# Interface changes in an antibody Fv against an SH3 domain-containing protein

The target is an SH3 domain-containing protein from Verrucomicrobiota, or possibly one domain of it: MQRFTANSDYEEQDRRPIRLDVGDEVTAGPPDRAWPGWIWATDRDGNHGYIPEDDLQAIDGGRFRVTRAFDPTVLTIRRGDRLESLRQIHGWHWCRNEAGAEGWVAGYLLRPE

The starting binder is an antibody Fv: VH: QVQLQESGPGLVKPSETLSLTCTVSGFDDDDYIIHWVRQAPGKGLEWLGVINSFGSTMYNTPFTSRLTISVDTSKNQFSLKLSSVTAADTAVYYCARFHNSTLDHWGQGTLVTVSS VL: EIVLTQSPDFQSVTPKEKVTITCRASQSVGKNLHWYQQKPDQSPKLLIKHASTLESGIPSRFSGSGSGTDFTLTINSLEAEDAATYYCQQDGRGRITFGQGTKLEIK

Co-folded model of the target and the binder:
Amino acid sequence: MQRFTANSDYEEQDRRPIRLDVGDEVTAGPPDRAWPGWIWATDRDGNHGYIPEDDLQAIDGGRFRVTRAFDPTVLTIRRGDRLESLRQIHGWHWCRNEAGAEGWVAGYLLRPE
Amino acid sequence: QVQLQESGPGLVKPSETLSLTCTVSGFDDDDYIIHWVRQAPGKGLEWLGVINSFGSTMYNTPFTSRLTISVDTSKNQFSLKLSSVTAADTAVYYCARFHNSTLDHWGQGTLVTVSS
Amino acid sequence: EIVLTQSPDFQSVTPKEKVTITCRASQSVGKNLHWYQQKPDQSPKLLIKHASTLESGIPSRFSGSGSGTDFTLTINSLEAEDAATYYCQQDGRGRITFGQGTKLEIK
């Protein structure tokens, strides 16, 4: 576990992002290199978003099975917030704040303690 | 007083690499978040990417294969390299300080022309 | 990508007039919408942050409003020095986009 301080405020506005459980199946979207290490995925209900490629296992025909549950929450932060990084992957951190809230934070918003 | 200053070569030949530096000063601490933005002549603003003082980056989609942004904190310098340039990369290049979702301080900009 | 569309692209204006510029986001950005002024041959300058908060040192004739997808920049009594191009900006999904710009010229 690595500790950080938020070096800027941030709040994400996407309210209906994809959420996945282990064993769910998704399809890959169009080729997209905007997010190295992330795959644009669409679930059976038409929800979509970027998923770490590390958390998907290819089946066939552009379909993937989820191997790690994906929570799409982006953490609301204020400059100076103390954060624990629970996972770092492809430029993003899954963090927990002092109130126990968890979510994604872009790495450039973080100062190592 | 926060100040940013871009510098670069002015003229770059097609297919070569554009290299720029941004020298920063006047920040209250060592915690900088710097964005690069460019503006083609007569056109609007185009975001290129971001870096913080600890080297964490994010790049705009069209540039992910050609763009490298880096930092040398001992010199308070941020660098941009854009490879395989074409005439479409002719622009004024800015560096700017990110604070609370805004770009609140900008350098003066440096024009880079891509021409044979 | 969140696309910001400004209106109008261009407006010829008279000093002392009230001027209104709009910015529409393709998705909600809450209040994370900011306005910049760029005079000819100058760097952009932050005017209004978080939809409605004036940046320090900006004249009170500038104001902003809106939330979600529809935003407005207002200049309540235009001065000649306000001839410039105005841009809106957002940073959703960790990525910055700008509107295409609105150019104001003095008649």
């Amino acid at each position: 576990m690595q500790r950080f301080t938020a070096n800027s405020d941030y709040e994400e506005q996407d309210r209906r992002p994809i959420r996945l459980d282990v064993g769910d199946e998704v399809t890959a979207g169009p080729p997209d290199r905007a997010w190295p290490g992330w795959i644009w995925a669409t679930d059976r209900d038409g929800n979509h978003g970027y998923i770490p490629e590390d958390d998907l296992q290819a089946i066939d025909g552009g379909r993937f099975r989820v191997t790690r549950a994906f929570d799409p929450t982006v953490l609301t932060i204020r400059r100076g917030d103390r954060l624990e990084s629970l996972r770092q992957i492809h430029g993003w951190h899954w963090c927990r704040n002092e109130a126990g809230a968890e979510g994604w934070v872009a790495g450039y918003l973080l100062r190592p303690e | 007083q926060v100040q940013l200053q871009e510098s670069g070569p002015g003229l770059v030949k097609p297919s070569e690499t554009l290299s720029l530096t941004c020298t920063v000063s006047g920040f209250d601490d060592d915690d900088y978040i710097i964005h690069w933005v460019r503006q083609a002549p007569g056109k609007g603003l185009e975001w290129l990417g971001v870096i913080n003082s600890f080297g964490s980056t994010m790049y705009n989609t069209p540039f992910t294969s050609r763009l490298t942004i880096s930092v040398d904190t001992s010199k308070n310098q941020f660098s941009l390299k854009l490879s395989s340039v074409t005439a479409a990369d002719t622009a004024v290049y800015y560096c700017a300080r990110f604070h609370n979702s805004t770009l609140d301080h900008w350098g003066q900009g440096t024009l880079v022309t891509v021409s044979s | 990508e969140i696309v910001l569309t400004q209106s109008p692209d261009f407006q010829s204006v008279t000093p002392k007039e009230k001027v209104t510029i709009t910015c529409r986001a393709s998705q909600s950005v809450g209040k994370n919408l900011h306005w910049y002024q760029q005079k000819p041959d100058q760097s952009p300058k932050l005017l209004i942050k978080h939809a409605s908060t004036l940046e320090s040192g900006i004249p009170s004739r500038f104001s902003g409003s809106g939330s979600g997808t529809d935003f407005t920049l207002t200049i309540n009594s235009l001065e000649a020095e306000d001839a410039a191009t105005y841009y809106c900006q957002q940073d959703g999904r960790g990525r910055i986009t700008f509107g295409q710009g609105t150019k104001l010229e003095i008649k």

Binder residues are marked HC (heavy chain) or LC (light chain), and unmarked residues belong to the target. Numbering is sequential along each chain. All structures and effects on binding described here are computed, not measured.

In the starting model, CDR-H2 lies against the target's Gly107 to Pro112 segment and Trp92. CDR-L3 meets Tyr108 and the loops bearing Tyr10 and Trp35, while CDR-H1 and CDR-H3 reach Asn7 and Ser8, respectively. Each trial is compared with the reference, the best design up to that point.

Trial 1. HC I33H/LC N32H replaces an isoleucine that rests on Asn7 and an asparagine that hydrogen-bonds to the Glu11 backbone. In this model, the pair appears to leave the binder far worse at binding, and it is dropped. No reliable pose emerges, so contacts cannot show which histidine is responsible.

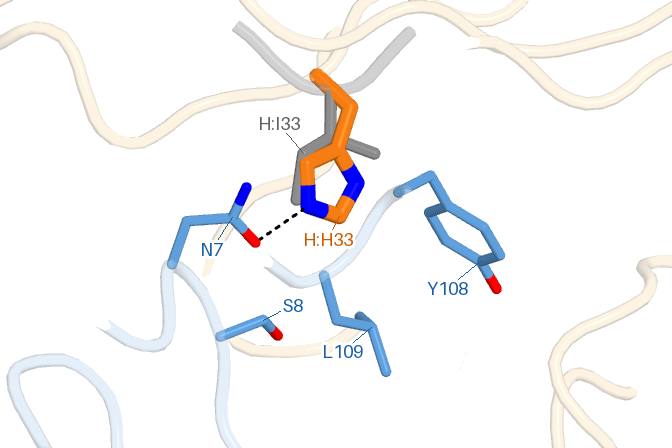
HC I33H near Asn7, Ser8, Tyr108 and Leu109, with the old side chain gray, the new one orange and target residues blue. Each close-up shows one of several predicted models, with close polar atoms joined by dashes; a bond that most other predictions lack is treated as absent in the text.

Trial 2. HC F54K changes a CDR-H2 ring that lies against Arg111 and Pro112. With it applied, predicted binding is greatly reduced, and the reference stands. The variant cannot be placed with confidence, but lysine plausibly loses the ring's packing while bringing positive charge close to Arg111.

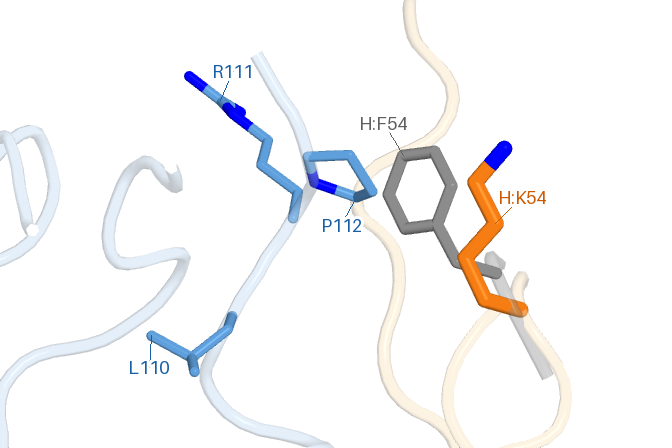
HC F54K beside Leu110, Arg111 and Pro112.

Trial 3. HC N52D/S56T alters two residues that touch Tyr108 and hydrogen-bond to its backbone. HC Asn52 also bonds to the Leu110 backbone, and HC Ser56 touches Gly107. According to the structural model, the pair sharply decreases binding, and it is discarded. The pose is uncertain; a carboxylate near backbone carbonyls or crowding by threonine's methyl group could be the cause.

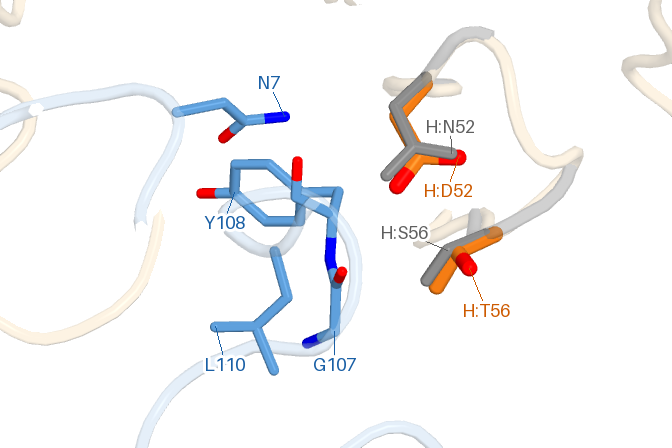
HC N52D/S56T, laid onto the reference pose, with Asn7, Gly107, Tyr108 and Leu110.

Trial 4. LC R93N removes a CDR-L3 arginine that forms a salt bridge with Asp14, touches Glu12 and bonds through its backbone to Tyr10 and Glu12. The change reads as neutral for predicted binding and is not retained. LC Asn93 rests on Trp35, while HC Thr61 and LC Glu1 gain hydrogen bonds to the same target loop, perhaps offsetting the losses.

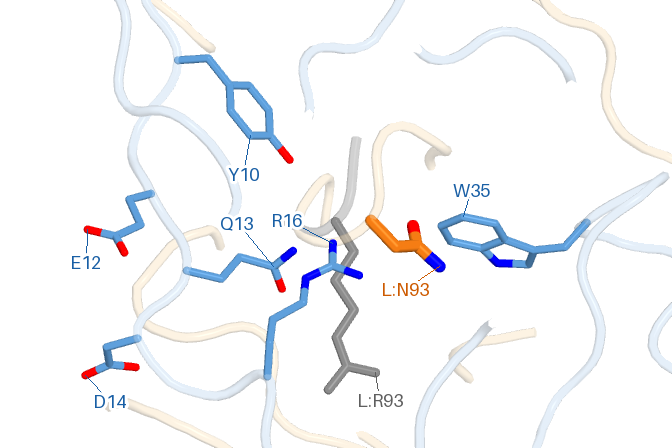
LC R93N with Tyr10, Glu12, Asp14 and Trp35.

Trial 5. HC I33T/LC G94V changes the isoleucine on Asn7 and a CDR-L3 glycine whose backbone bonds to Tyr10 and Tyr108. In this model, the binder appears much worse at binding, so the reference stays. Without a dependable pose, lost packing from the smaller threonine cannot be distinguished from a poor fit of the branched valine.

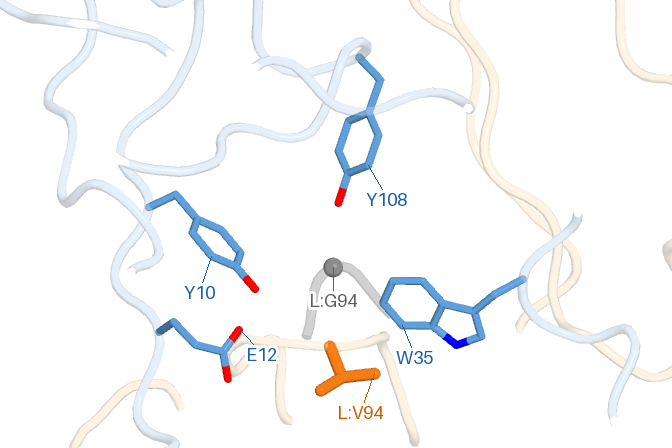
LC G94V, laid onto the reference pose, with Tyr10, Glu12, Trp35 and Tyr108.

Trial 6. LC D91N/R95K replaces an aspartate whose backbone bonds to Tyr10 and an arginine lying on Trp35. With both applied, binding is expected to be roughly maintained, and neither is kept. LC Asn91 preserves the backbone bond, and LC Lys95 touches Ala34 and Trp35. These similar side chains seem to do much the same work as the originals.

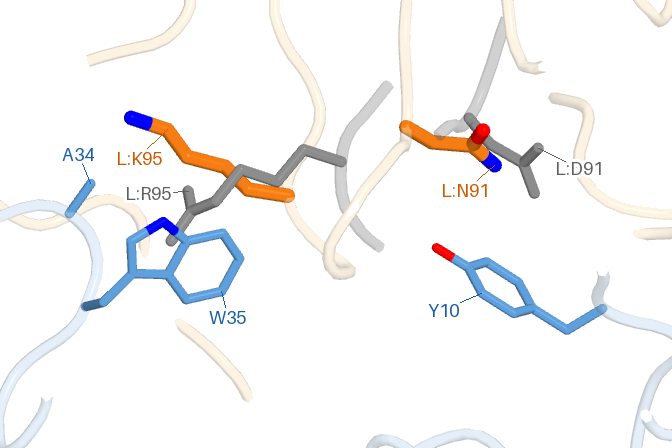
LC D91N/R95K with Tyr10, Ala34 and Trp35.

Trial 7. HC N52G/F98Y changes the asparagine bonded to the Tyr108 and Leu110 backbones and a CDR-H3 ring resting on Ser8. According to the structural model, binding is essentially unaffected, and the reference remains. HC Gly52 only grazes Tyr108, while HC Tyr98 reaches Leu109 as well as Ser8. Either the asparagine's bonds are dispensable or the tyrosine compensates for them.

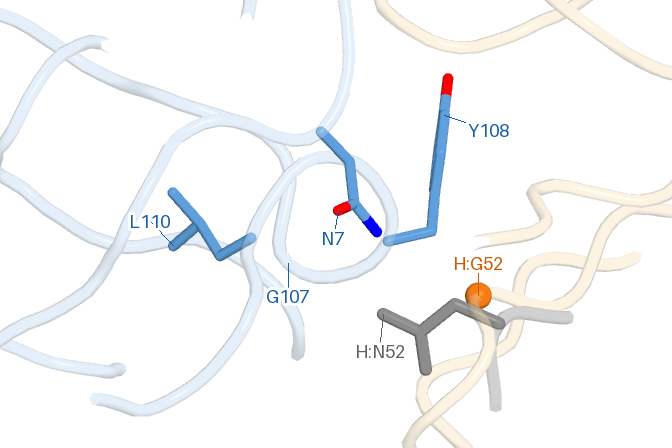
HC N52G with Asn7, Gly107, Tyr108 and Leu110.

Trial 8. LC R95Y replaces the CDR-L3 arginine on Trp35. The change amounts to a predicted gain for binding, and the variant becomes the reference. LC Tyr95 also lies on Trp35, and HC Met58 now reaches Trp35 and Gly91, although HC Ser56 loses its contacts with Tyr108. An aromatic ring probably suits the indole better than a flexible, charged arginine or lysine.

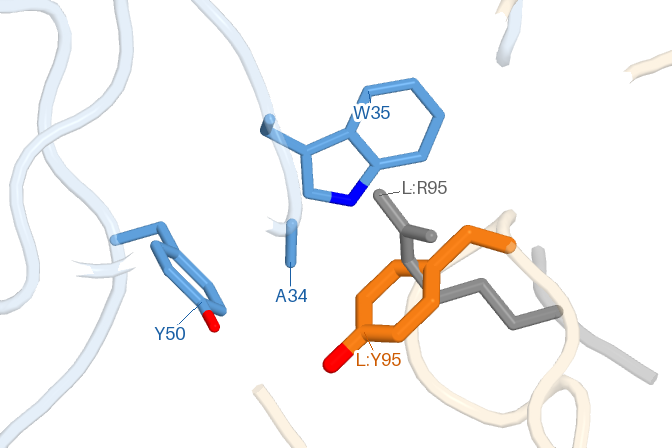
LC R95Y with target Ala34, Trp35 and Tyr50.

Trial 9. HC F54L exchanges the ring on Arg111 and Pro112 for an aliphatic side chain. In this model, it appears to leave the binder worse at binding, and it is dropped. Leucine touches the same residues, which suggests that a flat ring covers the arginine and proline more effectively.

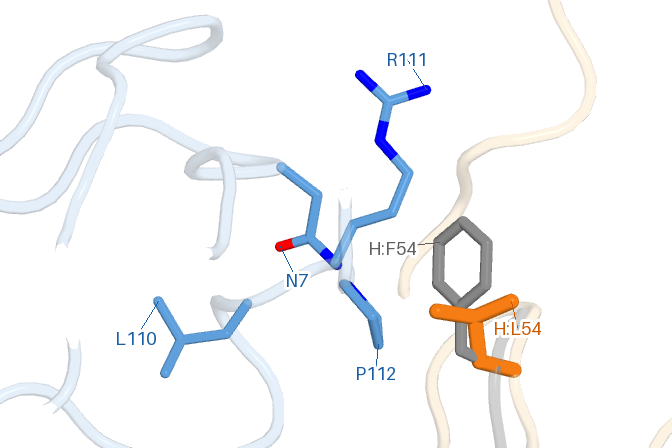
HC F54L with Asn7, Leu110, Arg111 and Pro112.

Trial 10. HC V50F/M58I alters two CDR-H2 residues touching Tyr108, of which the methionine also meets Trp35, Gly91 and Trp92. With the pair applied, modelled binding is severely reduced, and the reference holds. No trustworthy pose results. Phenylalanine may crowd Tyr108, or isoleucine may lack methionine's reach and flexibility.

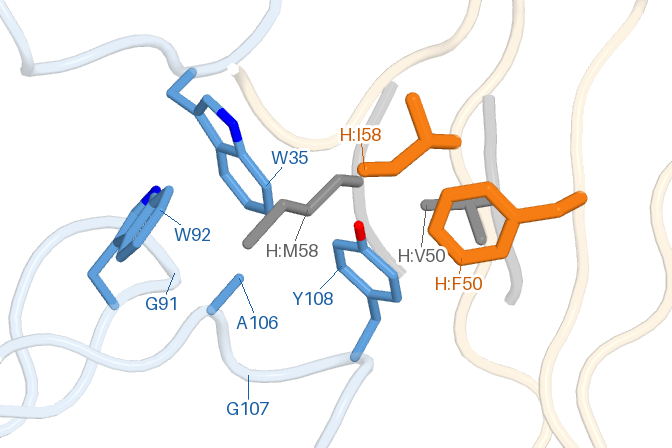
HC V50F/M58I with Trp35, Gly91, Trp92 and Tyr108.

Trial 11. HC F54Y/LC G94H changes the ring on Arg111 and Pro112 and the glycine whose backbone bonds to Tyr108. According to the structural model, the pair increases binding, and both changes enter the reference. HC Tyr54 keeps the ring's contacts. LC His94 bonds through its backbone to Tyr10 and Tyr108 and nestles among Tyr10, Trp35, Trp92 and Ala106. Filling this largely aromatic space may explain the gain, but neither change is tested alone.

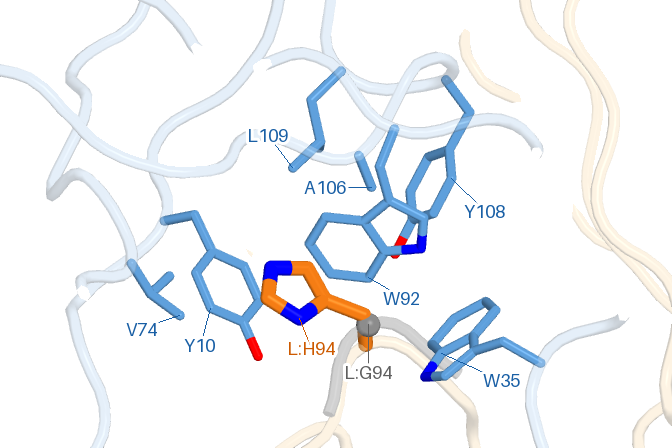
LC G94H with Tyr10, Trp35, Trp92, Ala106 and Tyr108.

Trial 12. HC M58R/LC R93G replaces the methionine on Trp35 and Tyr108 and an arginine that now only brushes Tyr10 and Trp35. The pair registers as a large loss for predicted binding and is discarded. HC Arg58 keeps Trp35 but loses Tyr108, LC Gly93 makes little contact, and HC Asp31 loses its hydrogen bond to Asn7. Charge in a hydrophobic patch, a loosened CDR-L3 or both could be responsible.

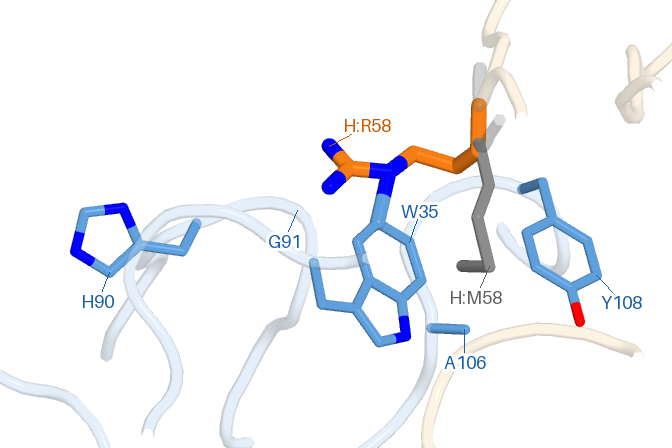
HC M58R with Trp35, His90, Gly91, Ala106 and Tyr108.

Trial 13. HC Y54F/F98E changes the tyrosine on Arg111 and Pro112 and the phenylalanine on Ser8. In this model, the binder appears no better or worse at binding, so the reference is unchanged. HC Phe54 holds the same contacts, while HC Glu98 only skims Ser8, Tyr108 and Leu109. Unless the effects cancel, neither the hydroxyl of HC Tyr54 nor the ring of HC Phe98 contributes much.

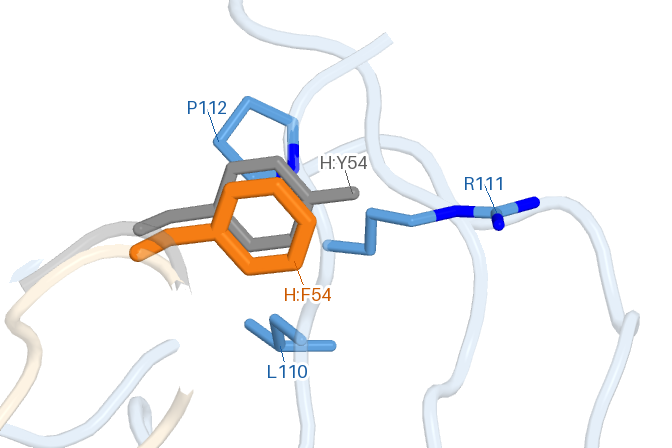
HC Y54F beside Leu110, Arg111 and Pro112.

Trial 14. HC H99Y/LC D91W replaces a CDR-H3 histidine with no lasting target contact and the aspartate whose backbone bonds to Tyr10. With both applied, predicted binding is greatly enhanced, and the variant becomes the reference. LC Trp91 lies against Tyr10, Tyr108 and Leu109 and hydrogen-bonds to Tyr108. HC Tyr99 rests on Arg79, which loses its salt bridge with HC Asp29. The larger rings probably bury more surface, though their separate contributions are unknown.

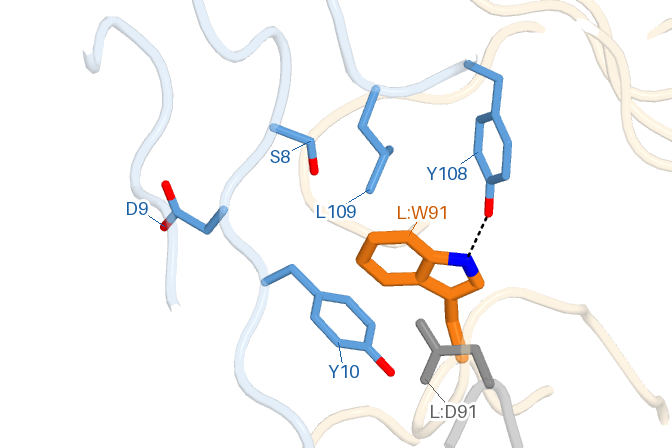
LC D91W with Ser8, Asp9, Tyr10, Tyr108 and Leu109.

Trial 15. HC Y54L replaces the tyrosine lying on Arg111 and Pro112. According to the structural model, it decreases binding, and it is not retained. Leucine again reaches both residues, supporting the inference from trial 9 that ring shape matters here beyond hydrophobic contact.

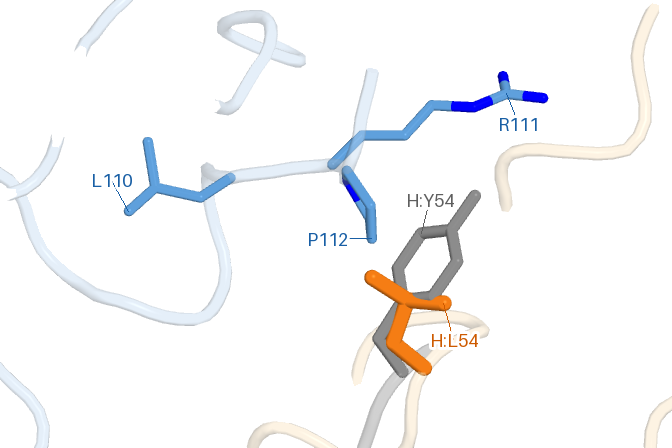
HC Y54L beside Leu110, Arg111 and Pro112.

The best design overall comes from trial 14 and carries HC F54Y/H99Y and LC D91W/G94H/R95Y. Its interface is modelled with confidence, and its predicted binding is far better than the starting design's.

Final sequence: VH: QVQLQESGPGLVKPSETLSLTCTVSGFDDDDYIIHWVRQAPGKGLEWLGVINSYGSTMYNTPFTSRLTISVDTSKNQFSLKLSSVTAADTAVYYCARFYNSTLDHWGQGTLVTVSS VL: EIVLTQSPDFQSVTPKEKVTITCRASQSVGKNLHWYQQKPDQSPKLLIKHASTLESGIPSRFSGSGSGTDFTLTINSLEAEDAATYYCQQWGRHYITFGQGTKLEIK

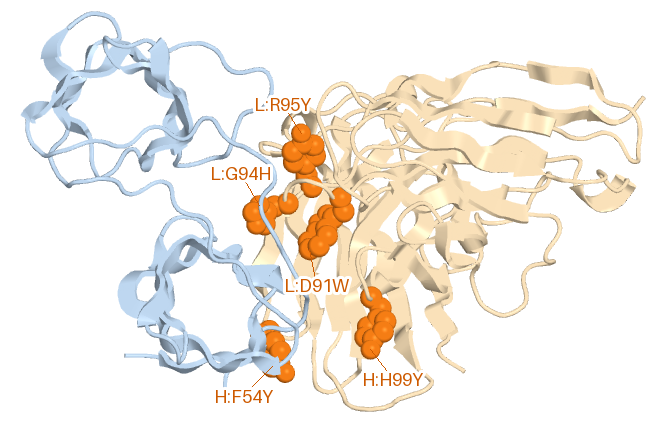
The final complex, with the target pale blue, the binder pale orange and side chains that differ from the start as orange spheres.

The predictions favor a binder that surrounds Tyr108 and covers the neighboring Tyr10, Trp35 and Trp92. CDR-L3 does this best with rings: tyrosine at LC 95, which helps on its own, and tryptophan at LC 91 and histidine at LC 94, each supported only as part of a pair. The target's arginines also take aromatic partners. HC 54 favors phenylalanine or tyrosine against Arg111 and Pro112, and tyrosine at HC 99, likewise from a pair, meets Arg79. HC Ile33, HC Val50, HC Asn52, HC Ser56 and HC Met58 complete the packing around Tyr108.

The predictions argue against leucine and especially lysine at HC 54. With less certainty, because the changes come in pairs, they also disfavor replacing HC Ile33 or HC Met58, adding bulk at HC 50 or HC 56, and placing aspartate at HC 52, histidine at LC 32, glycine at LC 93 or valine at LC 94. HC 98 appears permissive, and LC 93 accepts asparagine. Overall, well-placed aromatic packing seems to count for more on this target than any single salt bridge.